Client: The target is an HTH arsR-type domain-containing protein from Paenibacillus.

Target sequence: MLIKKIELIILNAINDDTRTIKTIEQKTGIAYNTVKFHLRKMTEVNLIHGVDKKYEVLVNDLIVASDSEVRKERKLLIKQHPPKAFHDLKQEELEELVYFVTMQFKAGISRQKVFLKLVAQGWKILKWEFLVFIDMHKIPNHYSLDDTEQGN

Starting binder: SEREKNEKKIMKQIYELMKKLSKYYEKIQEVDEDSELSKYYFKKIKEAFEEAKKDIEKKLKEGDVSEDFKRRTMRALKYIKKFIDELEEELQ

Here is the predicted structure of the unmutated complex.
Amino acid sequence: MLIKKIELIILNAINDDTRTIKTIEQKTGIAYNTVKFHLRKMTEVNLIHGVDKKYEVLVNDLIVASDSEVRKERKLLIKQHPPKAFHDLKQEELEELVYFVTMQFKAGISRQKVFLKLVAQGWKILKWEFLVFIDMHKIPNHYSLDDTEQGN
Amino acid sequence: SEREKNEKKIMKQIYELMKKLSKYYEKIQEVDEDSELSKYYFKKIKEAFEEAKKDIEKKLKEGDVSEDFKRRTMRALKYIKKFIDELEEELQ
């Protein structure tokens, strides 16, 4: 996959201690809003994923190219493989997602790990949307409890 | 049943809210160079949330819904509020 030089610098800064925009800014010296812009652009093509404002790299075998070449490839990738939109699901697709998440929880897989699996499958979904989805569909969480839930 | 109808209506309202918030959030990300436009779209997020929250809370009080559904719905609204508060902090 093609990448901009500045984006490779940003990705090389990401590790267990520098996974947020703020820590990436501090390590690279690249301005906060510039880091934010590039992280967003890489997320749009599933090169990275942000979880709770922490970023993970999803793709290997990156090739540095000009900004023009990178934009052309990403435009094509988005056109060929649009991200799965959580809010545009048909009822049948929504029911399949409910079933998948339910079976993952029954298998003892945590909410965080299930969320990461959905992102790896190409779902365009934020963590808060996933949490609301779980509650609205009465998805049982007694097998994979997460301490971050309030009122439970 | 009437309970199931009430709960489905509230679920649909929450999904419409989520879709609206997602749309405004995308607008904020598209205009990260213009803080006045980002503030405008954030104001729209807050207005949409507060309007929906008031209506949902009224339906939960007055309508026939299970206690479990009421608790889960209030928790869902809390997750949305947390997202909005975090976004507000980021935009400052």

Consultant: Every structure and binding outcome here comes from computation, not measurement.

Client: Does methionine 11 to lysine make a stronger or weaker binder than the starting design?

Consultant: Stronger, by prediction, so it becomes the incumbent. On the binder's first helix, Lys11 keeps methionine's packing against target Met136 and His137, and adds a hydrogen bond to His137. Binder Arg72 also gains bonds to target Asp135 and the Ile134 backbone. A long chain with a polar tip seems to suit this spot.

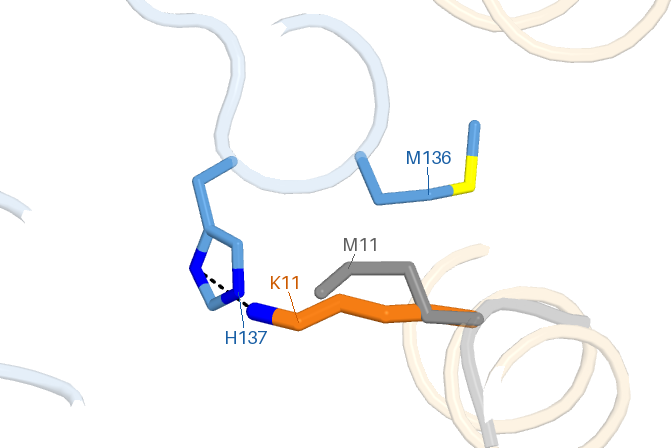
Methionine 11 to lysine beside target Met136 and His137, with the old side chain gray, the new one orange and target residues blue. Dashes in these pictures mark polar contacts in a single prediction; some don't hold up in repeat predictions, and the text doesn't count them.

Client: Evaluate lysine 19 to aspartate, tyrosine 79 to phenylalanine and lysine 82 to methionine together.

Consultant: The design probably underperforms the incumbent. Asp19 puts a negative charge near target Asp88, and Phe79, on the third helix, keeps target Leu131 but loses Val132. Either could hurt. Position 82 has no steady contact before or after.

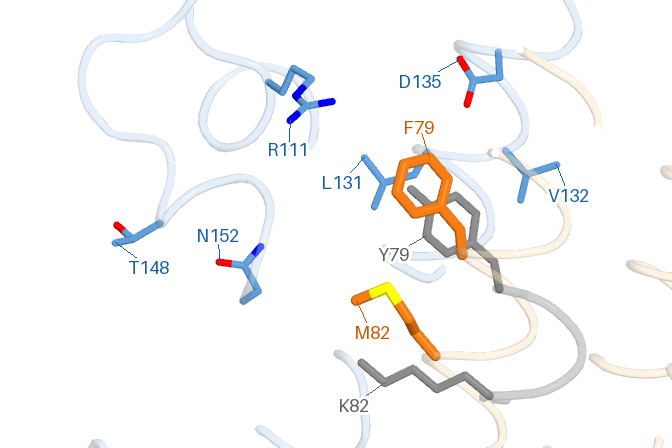
Tyrosine 79 to phenylalanine and lysine 82 to methionine, with target Leu131, Val132 and Asp135.

Client: Is binding worse or better with serine 22 to valine?

Consultant: Neither; predicted binding is about unchanged, and the incumbent stays. Serine grazes target His87 and Glu129, whereas valine rests against Trp128 and Glu129. The extra packing brings no evident benefit.

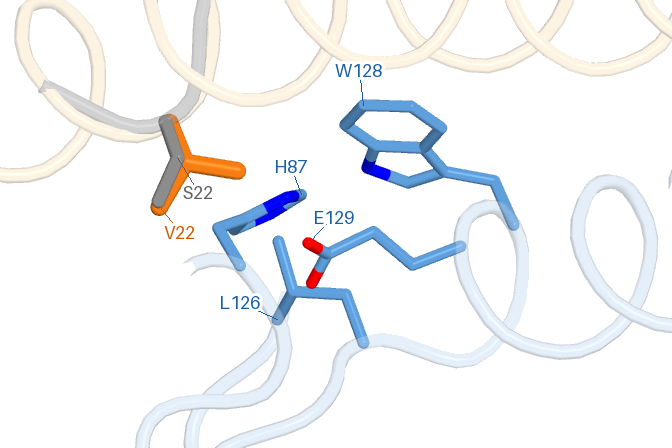
Serine 22 to valine near target His87, Trp128 and Glu129, with the old binder overlaid on the new pose.

Client: Stronger or weaker with glutamine 29 to arginine and arginine 75 to alanine?

Consultant: Far weaker in the prediction, which finds no reliable binding arrangement. Binder Gln29 lies just within reach of target Arg40, so arginine there might be repelled. Alanine cannot keep binder Arg75's salt bridge to target Asp135. Both explanations remain inferences.

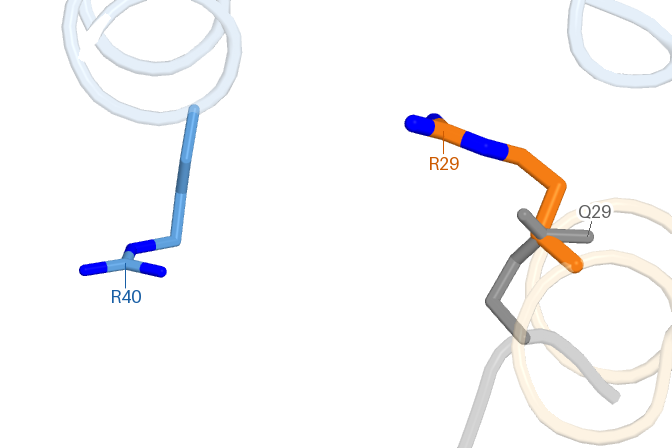
Glutamine 29 to arginine, with target Arg40.

Client: How do isoleucine 14 to alanine, serine 66 to alanine and glutamate 90 to alanine compare with the incumbent?

Consultant: Together they probably fall far short. The binder shifts, and its Tyr15 trades target Phe86 for Leu94. Ala14 still meets target Met136, but offers less hydrophobic bulk, a plausible cost. Loop position 66 has no steady contact, and position 90 only moves from brushing target Lys36 to brushing Asn33.

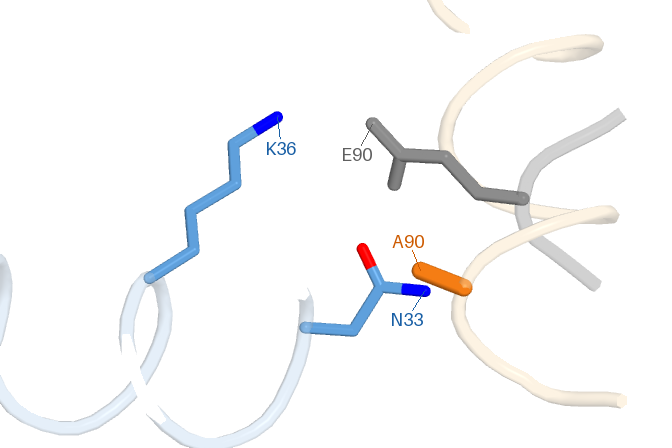
Glutamate 90 to alanine, with target Asn33 and Lys36.

Client: Worse or better with glutamate 50 to leucine and phenylalanine 69 to tyrosine?

Consultant: Better, as modelled, and both substitutions enter the incumbent. Binder Phe69 only skims target Lys138; tyrosine packs against Lys138 and Met136 and hydrogen-bonds to the Met136 backbone, as its added hydroxyl allows. Binder Lys11 loses its hydrogen bond, so that bond appears dispensable. Position 50, on the second helix, has no steady contact, though a contribution from leucine cannot be excluded.

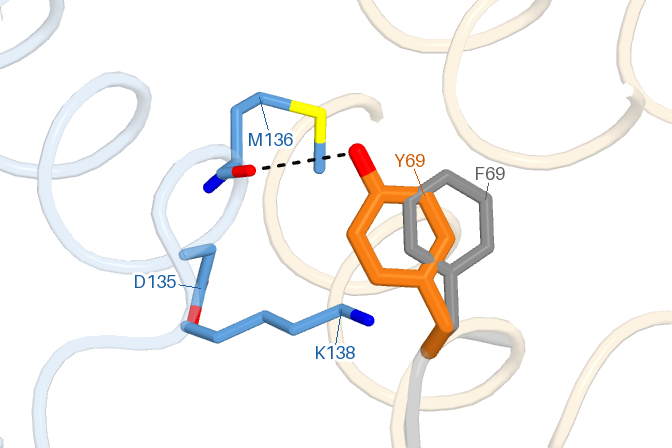
Phenylalanine 69 to tyrosine near target Met136 and Lys138, with the old binder overlaid on the new pose.

Client: Is the lysine 11 to glutamate design stronger or weaker?

Consultant: Weaker, by prediction. Lysine lies against target Met136, while the shorter, acidic glutamate hardly reaches it or His137. Binder Tyr69 also loses Met136, and binder Arg72 loses its bond to the target Asp135 backbone. Position 11 seems to support this whole cluster.

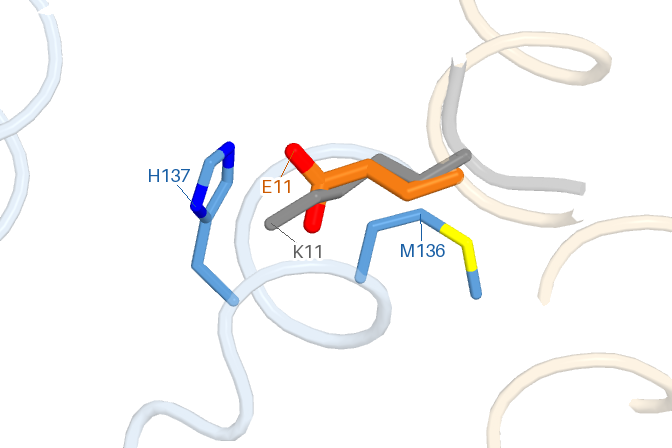
Lysine 11 to glutamate, with target Met136 and His137.

Client: Evaluate glutamate 26 to glutamine, arginine 72 to phenylalanine and phenylalanine 83 to leucine.

Consultant: They probably underperform the incumbent by a wide margin, and no dependable pose emerges. In the incumbent, Glu26 pairs with target Lys124, and Phe83 leans on target Trp128. Arg72 forms a salt bridge with target Asp135 and bonds to the backbones of Ile134, Asp135 and Ile139, which a phenyl ring cannot do. Any of these substitutions could contribute.

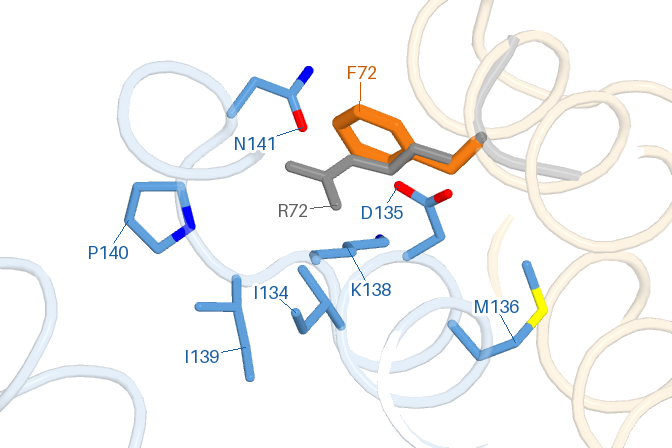
Arginine 72 to phenylalanine near target Ile134, Asp135, Lys138 and Ile139, with the variant overlaid on the earlier pose.

Client: Is binding worse or better with methionine 18 to alanine and arginine 75 to serine?

Consultant: Predicted binding is worse. Binder Met18 nestles among target Phe86, His87, Trp128, Glu129 and Val132; alanine retains only Trp128. Ser75 replaces the salt bridge to target Asp135 with a hydrogen bond, and binder Tyr79 loses Val132. Lost packing and lost charge pairing may both matter.

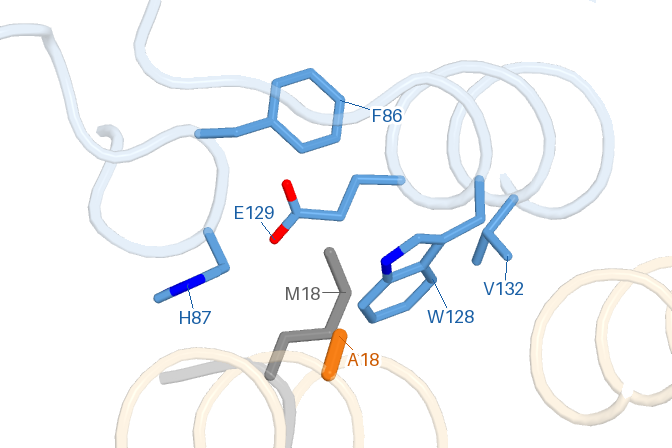
Methionine 18 to alanine, with target Phe86, His87, Trp128, Glu129 and Val132.

Client: Does glutamate 51 to aspartate strengthen or weaken the binder?

Consultant: Neither; it is predicted to be about on par, and is not kept. This second-helix position retains its charge and has no steady target contact either way.

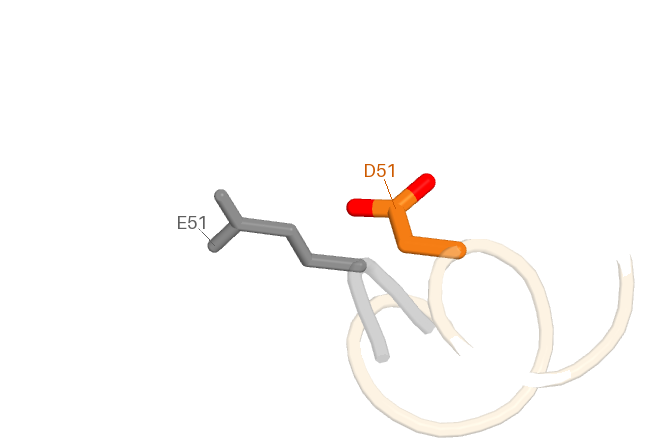
Glutamate 51 to aspartate, with no target residue close enough to draw.

Client: Assess isoleucine 14 to leucine, methionine 18 to leucine and glutamine 29 to histidine.

Consultant: This design probably trails the incumbent. Leu14 still meets target Met136, and His29 gains packing and a hydrogen bond with target Arg40. However, Leu18 loses target His87 and Glu129, and binder Arg72 loses its bond to the Asp135 backbone. Methionine's flexible, unbranched chain may fit position 18 better, though that substitution is not isolated.

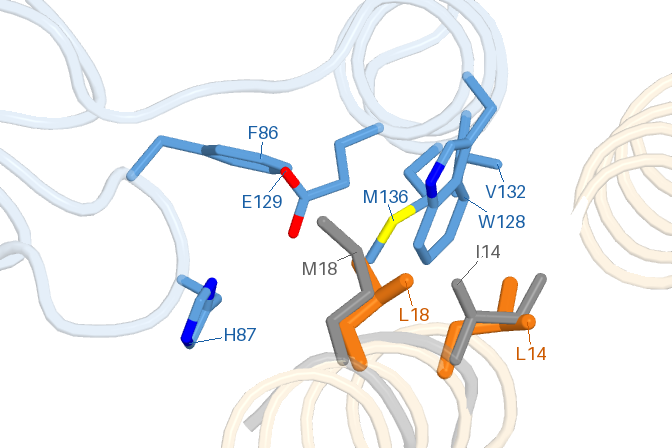
Methionine 18 to leucine and isoleucine 14 to leucine, with target Phe86, His87, Trp128, Glu129, Val132 and Met136.

Client: Worse or better with tyrosine 69 to glutamate and glutamate 90 to histidine?

Consultant: Worse, in the model. Glu69 gives up tyrosine's hold on target Met136 and only brushes Lys138. The binder shifts, and its His90 now reaches target Thr34 and Phe37, while its Arg72 loses the Asp135 salt bridge and bonds to the Ile134 and Asp135 backbones. The new contacts apparently fail to compensate.

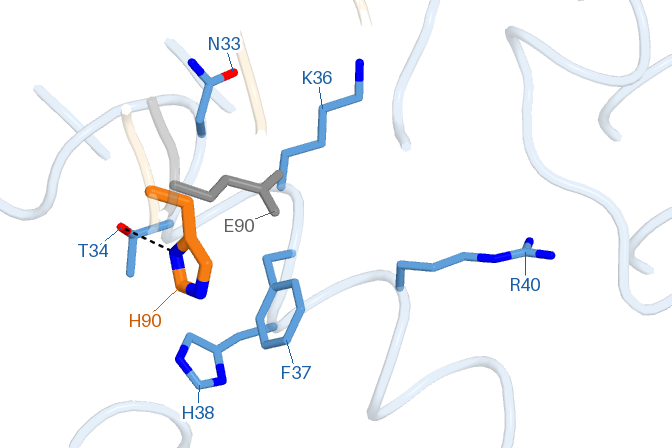
Glutamate 90 to histidine, with target Thr34, Phe37 and nearby residues.

Client: Stronger or weaker with aspartate 32 to tryptophan and phenylalanine 83 to glycine?

Consultant: Much weaker, by prediction. Trp32, in a binder loop, finds a new contact with target Phe37, but Gly83 all but abandons target Trp128. Binder Tyr69 also lets go of Met136. Glycine removes an aromatic partner and may loosen the third helix, although tryptophan could share the blame.

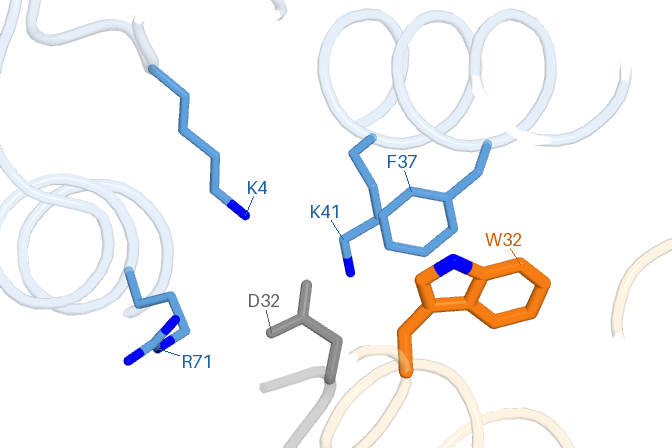
Aspartate 32 to tryptophan, with target Phe37 and Lys41.

Client: Evaluate lysine 19 to arginine with arginine 72 to tyrosine.

Consultant: The pair probably underperforms the incumbent. Arg19 keeps the salt bridge to target Asp88 and adds packing and a backbone hydrogen bond at His87. Tyr72 lies against target Asp135, Lys138 and Leu145, but loses arginine's salt bridge and backbone bonds, and binder Tyr69 loses its hydrogen bond too. I infer that packing poorly replaces that polar network.

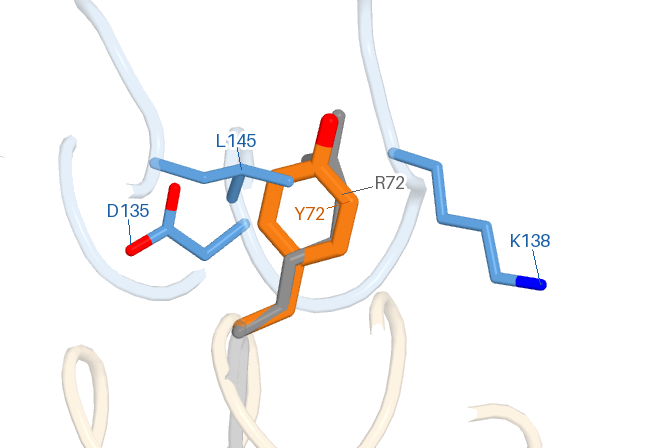
Arginine 72 to tyrosine near target Asp135, Lys138 and Leu145, with the old binder overlaid on the new pose.

Client: Is binding worse or better with aspartate 32 to glutamate?

Consultant: Neither; expected binding is about the same, so the incumbent stands. Aspartate has no steady contact here, and the longer glutamate merely grazes target Asn33.

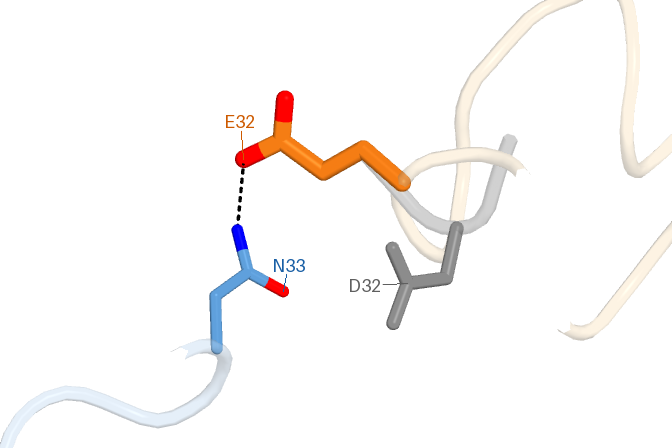
Aspartate 32 to glutamate near target Asn33, with the old binder overlaid on the new pose.

Client: Stronger or weaker with tyrosine 15 to methionine, aspartate 32 to glutamate and glutamate 36 to lysine?

Consultant: Stronger, as predicted, and all are carried forward. Binder Tyr15 hydrogen-bonds to target His137; methionine instead packs against Phe86, Met136 and His137, suggesting that a pliable hydrophobic chain suits this patch. Binder positions 32 and 36 have no steady contacts. Glu32 makes little difference alone, but the effects of Met15 and Lys36 cannot be separated.

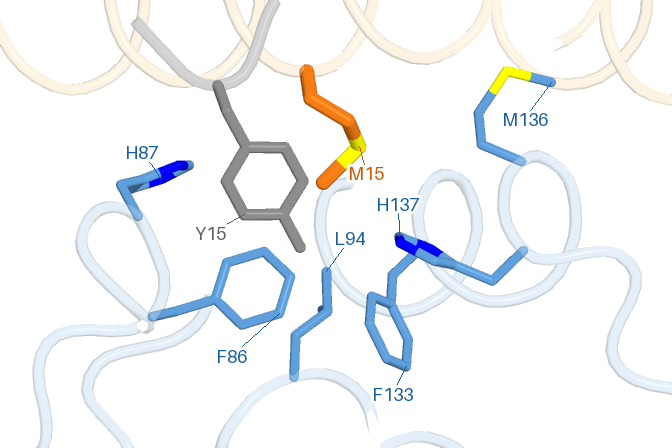
Tyrosine 15 to methionine, with target Phe86, Met136, His137 and nearby residues.

Client: Which design is best overall?

Consultant: That last one, which carries Lys11, Met15, Glu32, Lys36, Leu50 and Tyr69. It is predicted to bind far better than the start, with a confidently modelled interface.

Final binder: SEREKNEKKIKKQIMELMKKLSKYYEKIQEVEEDSKLSKYYFKKIKEAFLEAKKDIEKKLKEGDVSEDYKRRTMRALKYIKKFIDELEEELQ

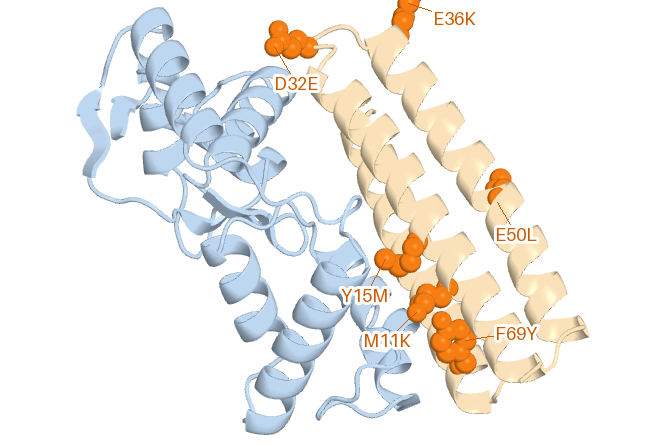
The final complex, with the target pale blue, the binder pale orange and side chains that differ from the start as orange spheres.

Client: What does this target want from a binder?

Consultant: The predictions favor hydrophobic packing by the binder's first and third helices, bordered by complementary charges. Binder Met18, Leu21, Ala76, Tyr79, Ile80 and Phe83 cover the surface around target Trp128 and Val132. Around target Met136, they favor lysine at 11, hydrophobic bulk at 14, methionine at 15 and tyrosine at 69.

They also favor arginines at binder positions 72 and 75 facing target Asp135, with Arg72 bonding to the nearby backbone. At the edges, binder Lys19 pairs with target Asp88, and binder Glu7 and Glu26 with target Lys138 and Lys124.

They argue against acids at binder positions 11, 19 and 69, aromatics at 72, arginine at 29, and shrinking 14, 18, 75 or 83. Of these warnings, only glutamate at 11 rests on a lone substitution. New contacts toward target Phe37 and Arg40 bring no predicted gain in designs that also disturb the central interface.